Biochemist: What is the target, and what are we putting against it?

Structural biologist: It is a HEAT repeat domain-containing protein from the archaeon Methanospirillum, and the sequence may be only one domain of it. The binder is a nanobody, a single antibody domain that reaches its target mainly through three loops, CDR1, CDR2 and CDR3. Both structures and verdicts here are computed; no one has measured an affinity. Residues are counted straight along each chain, not in an antibody numbering scheme.

Biochemist: Here are the starting sequences.
Target: MEKKNISQKNHSSNNSLLSVAFDLIFRKGRSPPSCPNPDKSALCLRIQSMVPGSSDELCIQAIDRVRKLSIDSYDISVDYLQGSYGDDEQAIESAIKMLSDKNPGFSEDEYVKAFEVGMMWAGFA
Starting nanobody: QVQLVETGGGLVQPGGSLRLSCAASGFRSYNYGMGWARQVPGKGLEWVSYIALLNRAYYQDSVKGRFTISRDNAKSTVYLQMNSLKPEDTAVYYCATGVLLGDDELVPYSWGQGTQVTVSS
What does the site look like?

Structural biologist: It is mostly helical, and it mixes greasy and charged residues. In the starting model, the nanobody's Phe27, Tyr32, Thr97 and Tyr109 gather around the target's Phe124. Its Leu53 sits against the target's Ile92, Phe115 and Glu116, and its Arg56 forms a salt bridge with the target's Asp109.

Biochemist: Start in CDR3. Would the L101F mutant be a stronger or a weaker candidate for binding the target?

Structural biologist: Stronger, by prediction, so it becomes the working design. Leu101 makes only slight contact with the target's Phe26, Lys113 and Val117, whereas Phe101 lies firmly against Phe26 and Arg27. The nanobody's Tyr109 also gains a hydrogen bond to the backbone of the target's Phe124. The likely reason is that an aromatic ring offers more nonpolar surface than leucine.

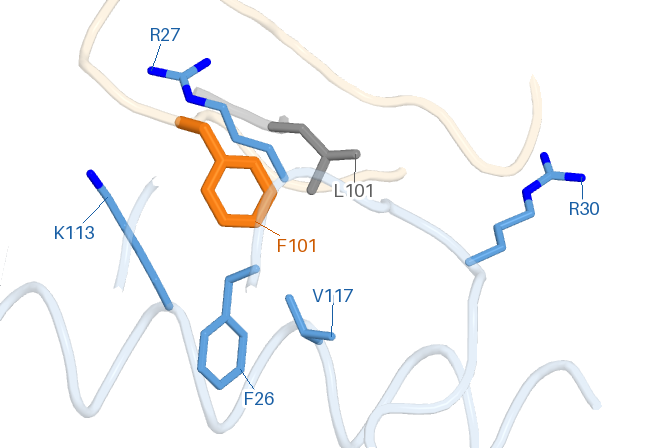
L101F, with the old side chain in gray, the new one in orange and the target's Phe26, Arg27, Arg30, Lys113 and Val117 in blue. Each close-up shows one of several predicted models, with close polar atoms joined by dashes; the description keeps to bonds found in a majority of the models.

Biochemist: Staying in that loop, what's the verdict on F101Q + P108E?

Structural biologist: Unfavourable, with weaker predicted binding. Gln101 keeps only loose contact around the target's Phe26 and Arg27. Pro108 had a backbone hydrogen bond to the target's Arg30, and Glu108 holds nothing steadily. Thr97 also loses Phe124, and Glu105 loses its salt bridge with Arg27. A polar side chain probably suits the Phe26 patch poorly, but the two mutations can't be separated. The working design stays as it was.

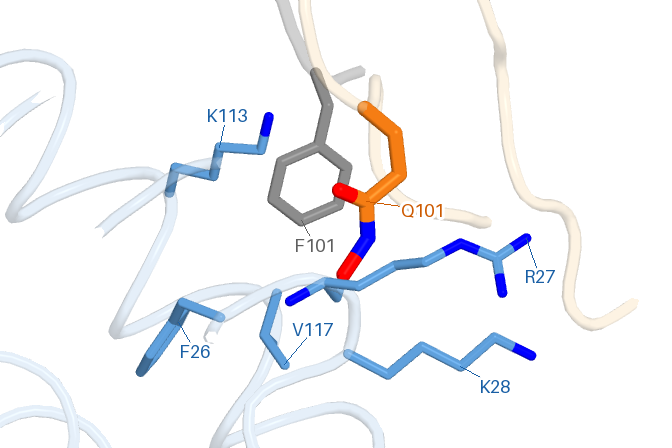
F101Q beside the target's Phe26, Arg27, Lys28, Lys113 and Val117.

Biochemist: I'd like to know whether E105D is expected to improve or spoil binding.

Structural biologist: It is expected to spoil it. Yet Asp105 keeps both the negative charge and the salt bridge with the target's Arg27, and even rests against that residue. The listed contacts don't explain the loss. Aspartate is one carbon shorter, which may matter, but that is a guess. Glu105 stays.

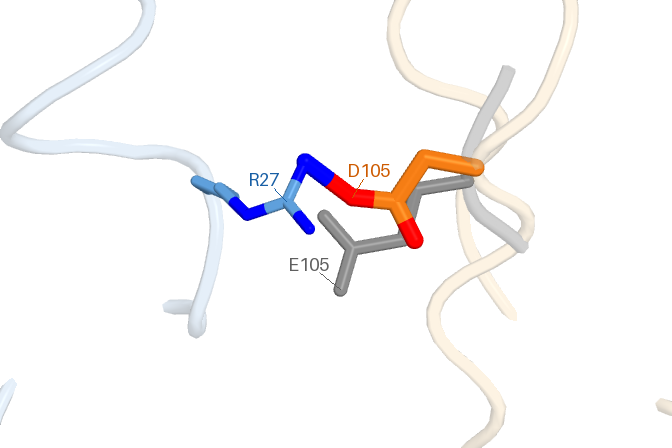
E105D facing the target's Arg27.

Biochemist: Now CDR2 and CDR3 together. Would L54V + G98E be a stronger or a weaker candidate?

Structural biologist: Much weaker, according to the predictions, so it is set aside. In the working design, Leu54 nestles against the target's Ile92, Glu93 and Ile96, while Gly98 lightly brushes Met120. With both mutations, the model no longer settles on a reliable way of binding, so there are no new contacts to read. A charge arriving beside a greasy methionine is one plausible cause, but the smaller Val54 could be at fault too.

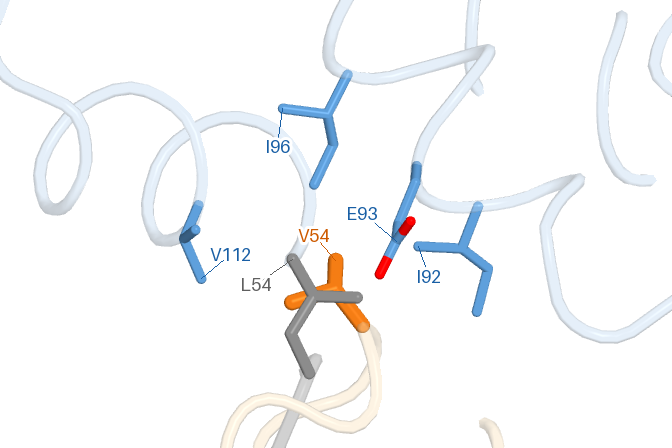
L54V near the target's Ile92, Glu93, Ile96 and Val112.

Biochemist: Back to position 101, with a single mutation. What's the verdict on F101E?

Structural biologist: Unfavourable: weaker binding is predicted, and Phe101 stays. Glu101 still lies along the target's Arg27 but gives up Phe26, and the neighbouring Glu105 loses its salt bridge with Arg27. Tyr50 does pick up contact with the target's Glu116. It seems that a charge attractive to Arg27 doesn't make up for the lost nonpolar contact.

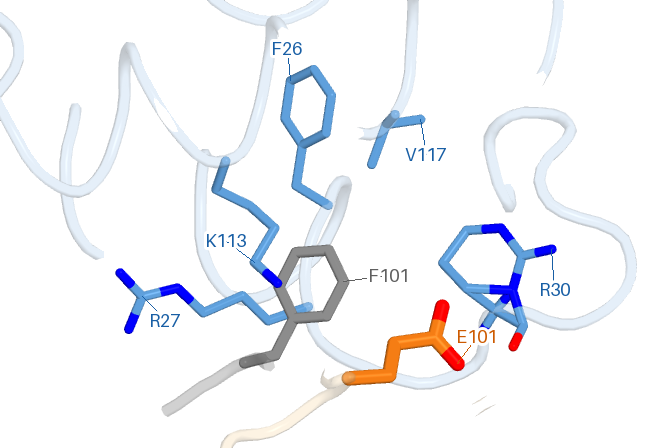
F101E near the target's Phe26, Arg27, Arg30, Lys113 and Val117.

Biochemist: Does Y30R + L53Y + Y58S, spread over CDR1 and CDR2, look likely to improve or spoil binding?

Structural biologist: To spoil it, and badly, in the predictions; the working design is unchanged. Before the change, Tyr30 only grazes the target's Tyr80, Asp87 and Ile92. Leu53 does more, lying against Ile92, Phe115 and Glu116 with a backbone hydrogen bond to Glu116, and Tyr58 hydrogen-bonds to Asp109. The mutant yields no dependable binding mode. Three mutations arrive at once, so none can be singled out.

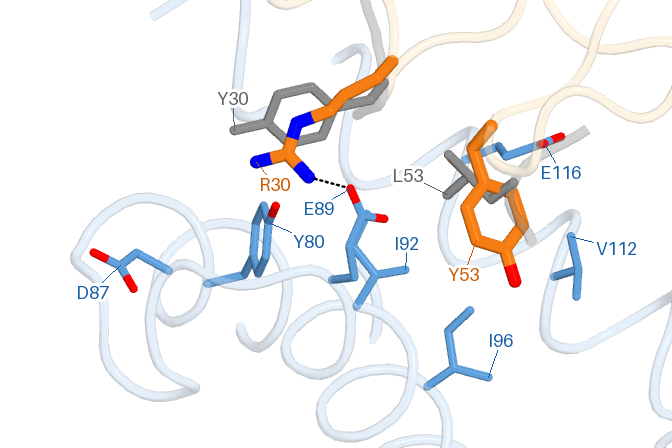
Y30R and L53Y with the target's Tyr80, Asp87, Glu89, Ile92, Ile96, Val112 and Glu116.

Biochemist: Would L53I + L54F + S110R be a stronger or a weaker candidate for binding?

Structural biologist: Weaker, it is predicted, so both leucines remain. Ile53 trades the target's Ile92 for Val112 but keeps Phe115, Glu116 and the backbone hydrogen bond. Phe54 keeps all of Leu54's neighbours and adds Val112. Arg110 only skims Phe124, where Ser110 skimmed Arg30. The one clear loss is Tyr109's hydrogen bond to the backbone of Phe124. These contacts don't really account for the drop.

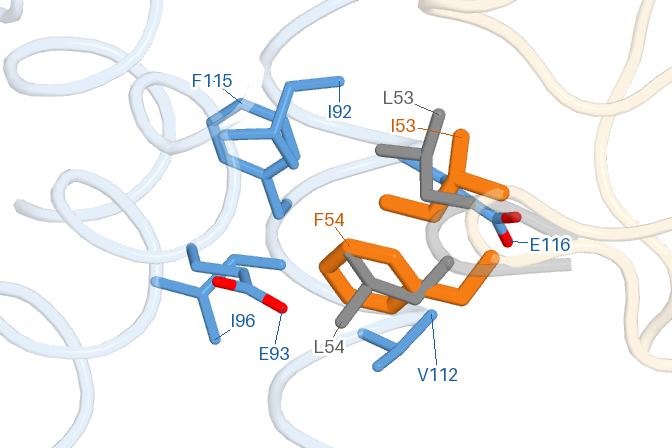
L53I and L54F around the target's Ile92, Glu93, Ile96, Val112, Phe115 and Glu116.

Biochemist: What's the verdict on Y58L + F101L + D104G?

Structural biologist: Unfavourable, with weaker binding expected, and none of the three is kept. Leu58 loses Tyr58's hydrogen bond to the target's Asp109. Leu101 leaves Phe26 and Arg27 for Lys28. Gly104 cannot replace Asp104's salt bridge with Arg27, although it does remove a negative charge sitting close to the target's Glu2. Glu105 loses its own bridge to Arg27 as well. Less charge pairing around Arg27 probably hurts, but the blame can't be divided.

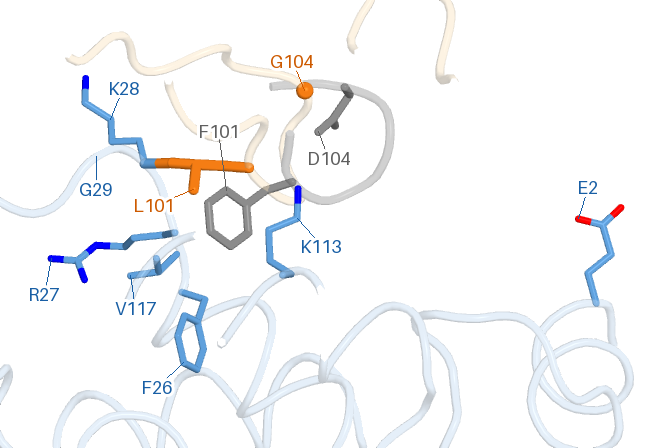
F101L and D104G near the target's Glu2, Phe26, Arg27, Lys28, Gly29, Lys113 and Val117.

Biochemist: Could you tell me whether E105H tends to improve or spoil the predicted binding?

Structural biologist: It tends to spoil it, so Glu105 stays once more. His105 still touches the target's Arg27, but the salt bridge is gone. Histidine is neutral or positive, so it cannot offer arginine the opposite charge that glutamate does. That is the likely reason, and this time there is no second mutation to confuse matters.

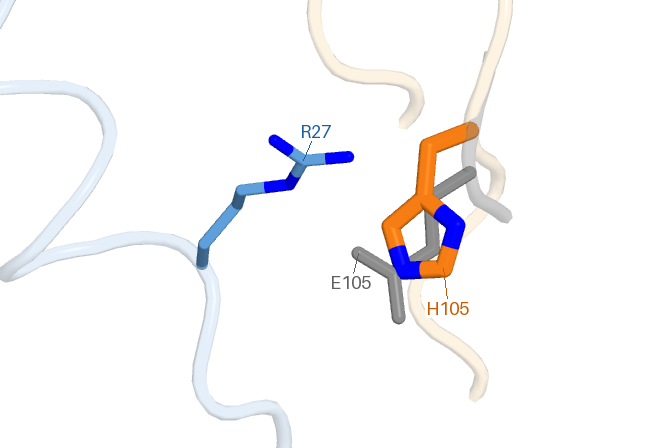
E105H facing the target's Arg27.

Biochemist: Would Y32V + A57I be a stronger or a weaker candidate?

Structural biologist: Far weaker, if the predictions hold, and it is dropped. Tyr32 in CDR1 lies across the target's Met119, Met120 and Phe124, while Ala57 in CDR2 has no steady contact. The mutant gives no trustworthy binding mode. Valine has much less surface than tyrosine to cover that greasy patch, which is a plausible cause, though Ile57 may contribute.

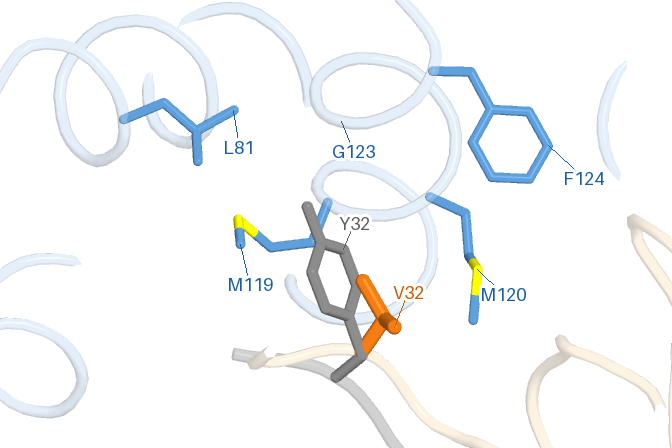
Y32V near the target's Leu81, Met119, Met120, Gly123 and Phe124.

Biochemist: What's the verdict on F27I + Y50K + E105L, one mutation in each loop?

Structural biologist: Unfavourable, with much weaker binding predicted; the working design stands. Phe27 rests on the target's Phe124, Tyr50 hydrogen-bonds to Glu116, and Glu105 bridges to Arg27. With all three replaced, the model finds no reliable pose. Losing the charge at 105 probably costs something, since both single mutations there do, but the rest can't be assigned.

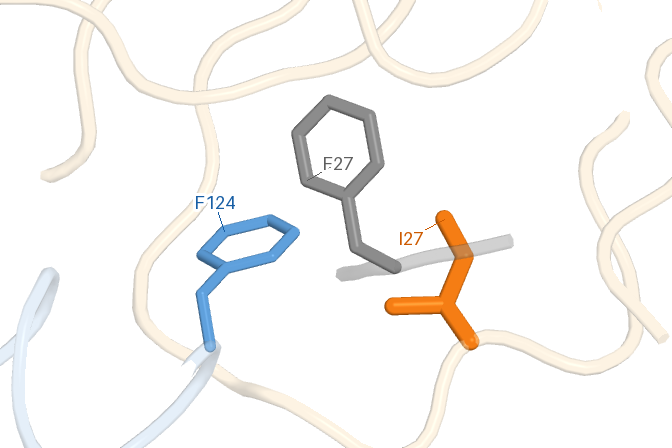
F27I beside the target's Phe124.

Biochemist: Further along CDR3, is V107E + P108I expected to improve or spoil binding?

Structural biologist: To improve it, and both mutations join the working design. Val107 touches only the target's Gly29, whereas Glu107 forms a salt bridge with Arg30 and also reaches Asn5. Ile108 swaps Pro108's backbone bond to Arg30 for a backbone-to-backbone one with Lys4, and lies against Lys4 and Ile6. The whole pose shifts, bringing Leu45 to Ile6 and Trp47 to Gln8, while Tyr109 loses its bond to Phe124's backbone. Glutamate's opposite charge to Arg30 likely helps, but the two mutations' shares are unknown.

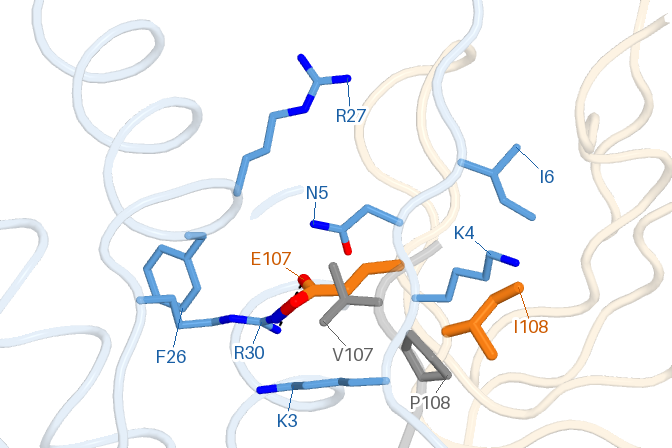
V107E and P108I with the target's Lys3, Lys4, Asn5, Ile6, Phe26, Arg27 and Arg30.

Biochemist: Would the G102S mutant be a stronger or a weaker candidate?

Structural biologist: Neither; the two are predicted to be about equivalent, so Gly102 is kept. Gly102 has no steady contact. Ser102 gains a hydrogen bond to the target's Asp23, but Asp104 loses its salt bridge with Arg27. The gain and the loss may simply offset each other.

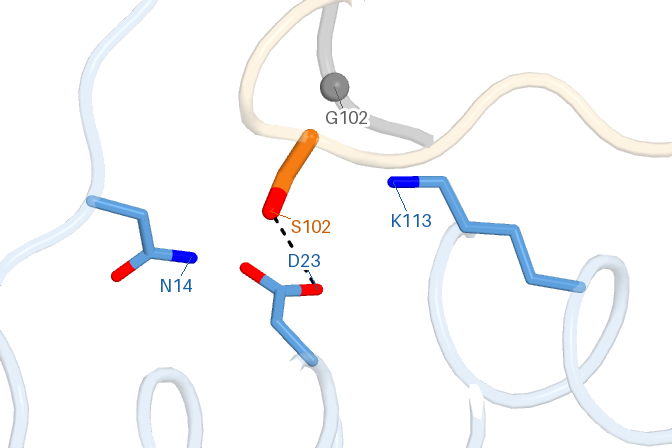
G102S near the target's Asn14, Asp23 and Lys113.

Biochemist: What's the verdict on D104Y + I108Y + Y109W?

Structural biologist: Unfavourable, with weaker binding predicted, so it goes no further. Asp104 holds the target's Arg27 by a salt bridge and Gln8 through its backbone; Tyr104 keeps only contact with Ile6. Tyr108 loses Lys4 and Ile6. Trp109 actually reaches more of the target than Tyr109 did, including Trp121 and Phe124. Swapping aspartate for a neutral ring probably wastes Arg27's charge, though three mutations are in play.

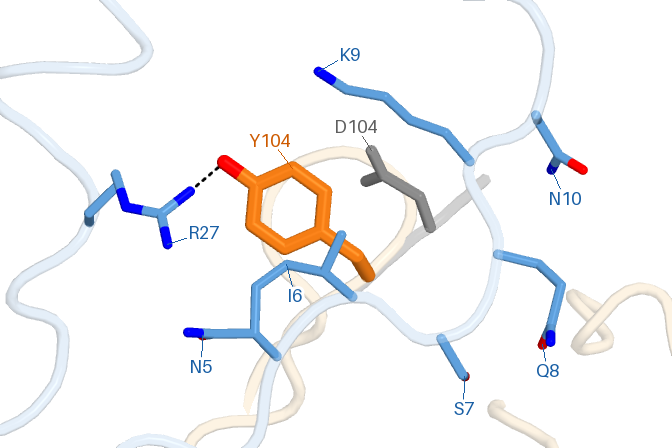
D104Y near the target's Asn5, Ile6, Ser7, Gln8, Lys9, Asn10 and Arg27.

Biochemist: Does Y30R + N31D + R56K look likely to improve or spoil binding?

Structural biologist: To improve it, so all three enter the working design. Tyr30 leans on the target's Ile92, while Arg30 makes a salt bridge with Asp87 and a hydrogen bond to its backbone. Asp31 keeps what Asn31 had, a hydrogen bond to Tyr80 and contact with Met119. Lys56 forms a salt bridge with Asp109, which Arg56 was only skimming by this stage. Positive side chains opposite acidic ones are the likely benefit, with the shares unresolved.

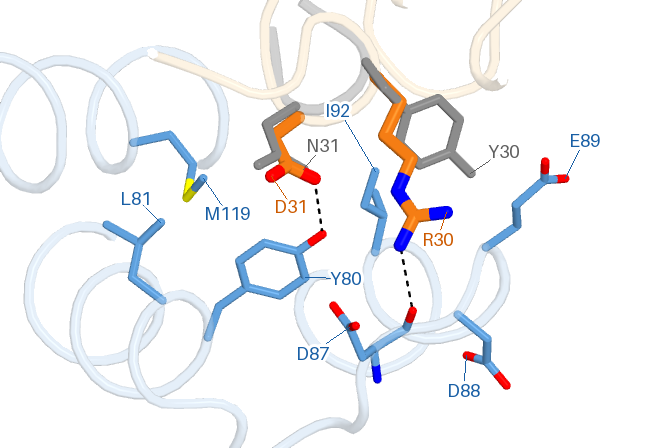
Y30R and N31D near the target's Tyr80, Leu81, Asp87, Asp88, Glu89, Ile92 and Met119.

Biochemist: Would F27Y + R30P be a stronger or a weaker candidate for binding?

Structural biologist: Much weaker, it is predicted, and CDR1 stays as it is. Tyr27 leaves the target's Phe124 for Gly123 and the backbone of Met119. Pro30 has no steady contact, so Arg30's links to Asp87 vanish. The pose shifts too, and the nanobody's Arg28 loses its own salt bridge with Asp87. Proline has no charge to offer Asp87, a likely part of the cost, but Tyr27 may share the blame.

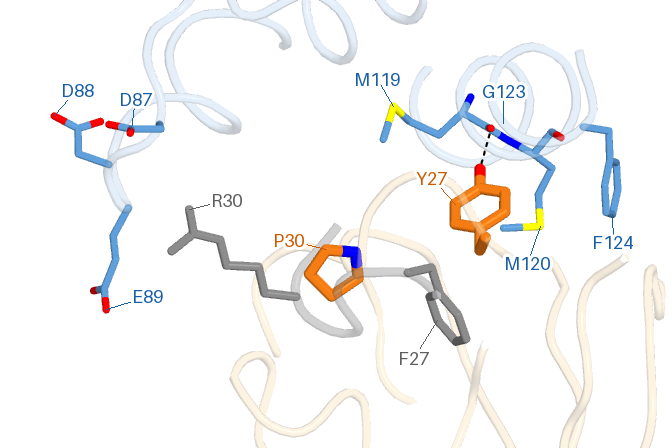
F27Y and R30P near the target's Asp87, Asp88, Glu89, Met119, Met120, Gly123 and Phe124.

Biochemist: What's the verdict on F101L + I108A?

Structural biologist: Neutral: predicted binding is about the same, and the working design is kept. Phe101 now spans the target's Phe26, Arg27, Lys113 and Val117, while Leu101 keeps only Arg27. Position 108 has no steady contact before or after, because Ile108's earlier contacts are absent from the current model. The pose shifts again, and the contacts don't show why so little is lost.

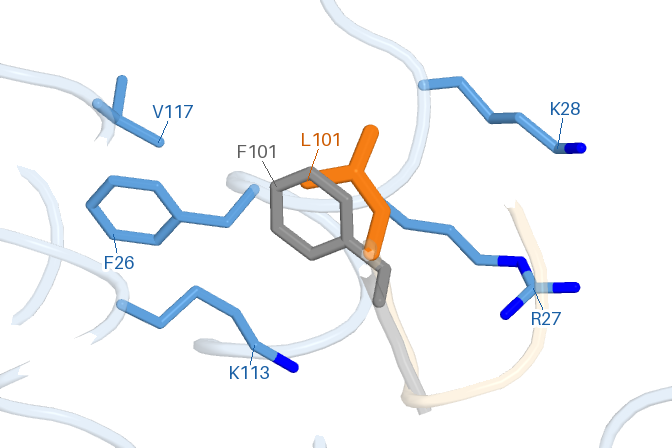
F101L near the target's Phe26, Arg27, Lys28, Lys113 and Val117.

Biochemist: And does F101H + G102I + D104T tend to improve or spoil the predicted binding?

Structural biologist: It seems to do neither, so the working design remains. His101 keeps only Arg27 of Phe101's four neighbours. Ile102 gains the target's Phe22 and Asp23. Thr104 gives up the salt bridge with Arg27 but hydrogen-bonds to the backbone of Gln8 and touches His11. New contacts may be balancing lost ones.

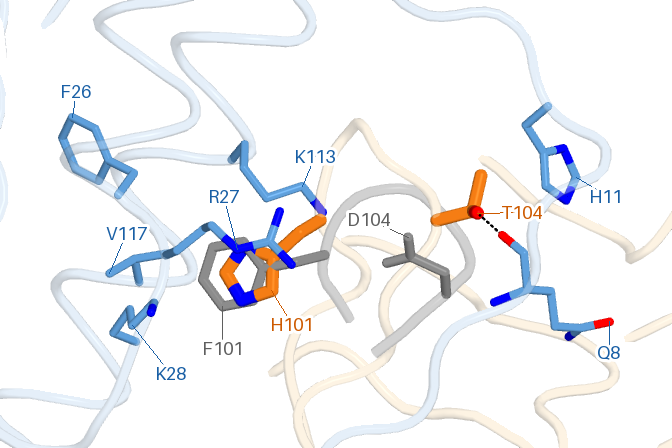
F101H and D104T near the target's Gln8, His11, Phe26, Arg27, Lys28, Lys113 and Val117.

Biochemist: So which design comes out on top?

Structural biologist: The one carrying Y30R, N31D, R56K, L101F, V107E and P108I. It is predicted to be far better than the start, with a confidently modelled interface.
Final nanobody: QVQLVETGGGLVQPGGSLRLSCAASGFRSRDYGMGWARQVPGKGLEWVSYIALLNKAYYQDSVKGRFTISRDNAKSTVYLQMNSLKPEDTAVYYCATGVLFGDDELEIYSWGQGTQVTVSS

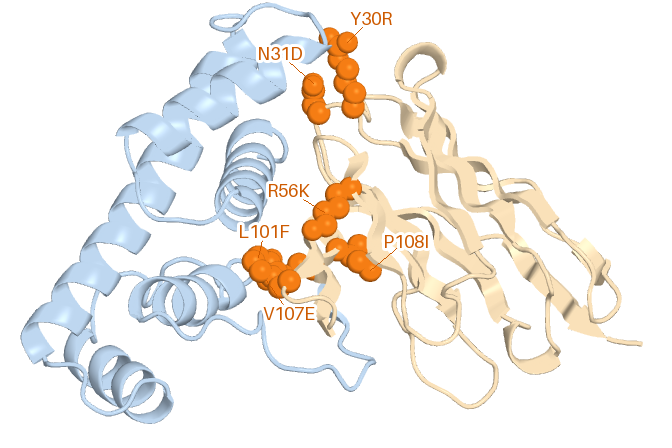
The whole final complex, with the target in pale blue, the nanobody in pale orange and the side chains that differ from the start as orange spheres.

Biochemist: What does this target want from a binder?

Structural biologist: The predictions favor greasy contact ringed by matched charges. In CDR1, Phe27 and Tyr32 cover the target's Phe124 and its methionines, and every mutant that changes either one scores far worse, always with other mutations present. In CDR2, Leu53 and Leu54 serve the patch around Ile92 and Ile96; the replacements tried there all lose, again only in company.

For charge, the clearest case is Glu105 opposite the target's Arg27, where aspartate and histidine each cost binding on their own. Asp104 helps with the same arginine, but its replacements come only in groups, and the one with threonine breaks even. Arg30 suits Asp87 and Lys56 suits Asp109 in the final model, although Y30R also appears in a failed trio.

Position 101 favors a nonpolar side chain, preferably phenylalanine. Glutamate is worse there by itself, yet leucine and histidine roughly hold level in later combinations, so the preference isn't absolute. V107E + P108I helps as a pair, for reasons the final contacts no longer make plain.

What to avoid, then, is trimming the greasy side chains in CDR1 and CDR2, removing the negative charge that faces Arg27, or leaving Asp87 without a positive partner. An acid at position 98, beside Met120, also looks risky, though it is tried only alongside L54V.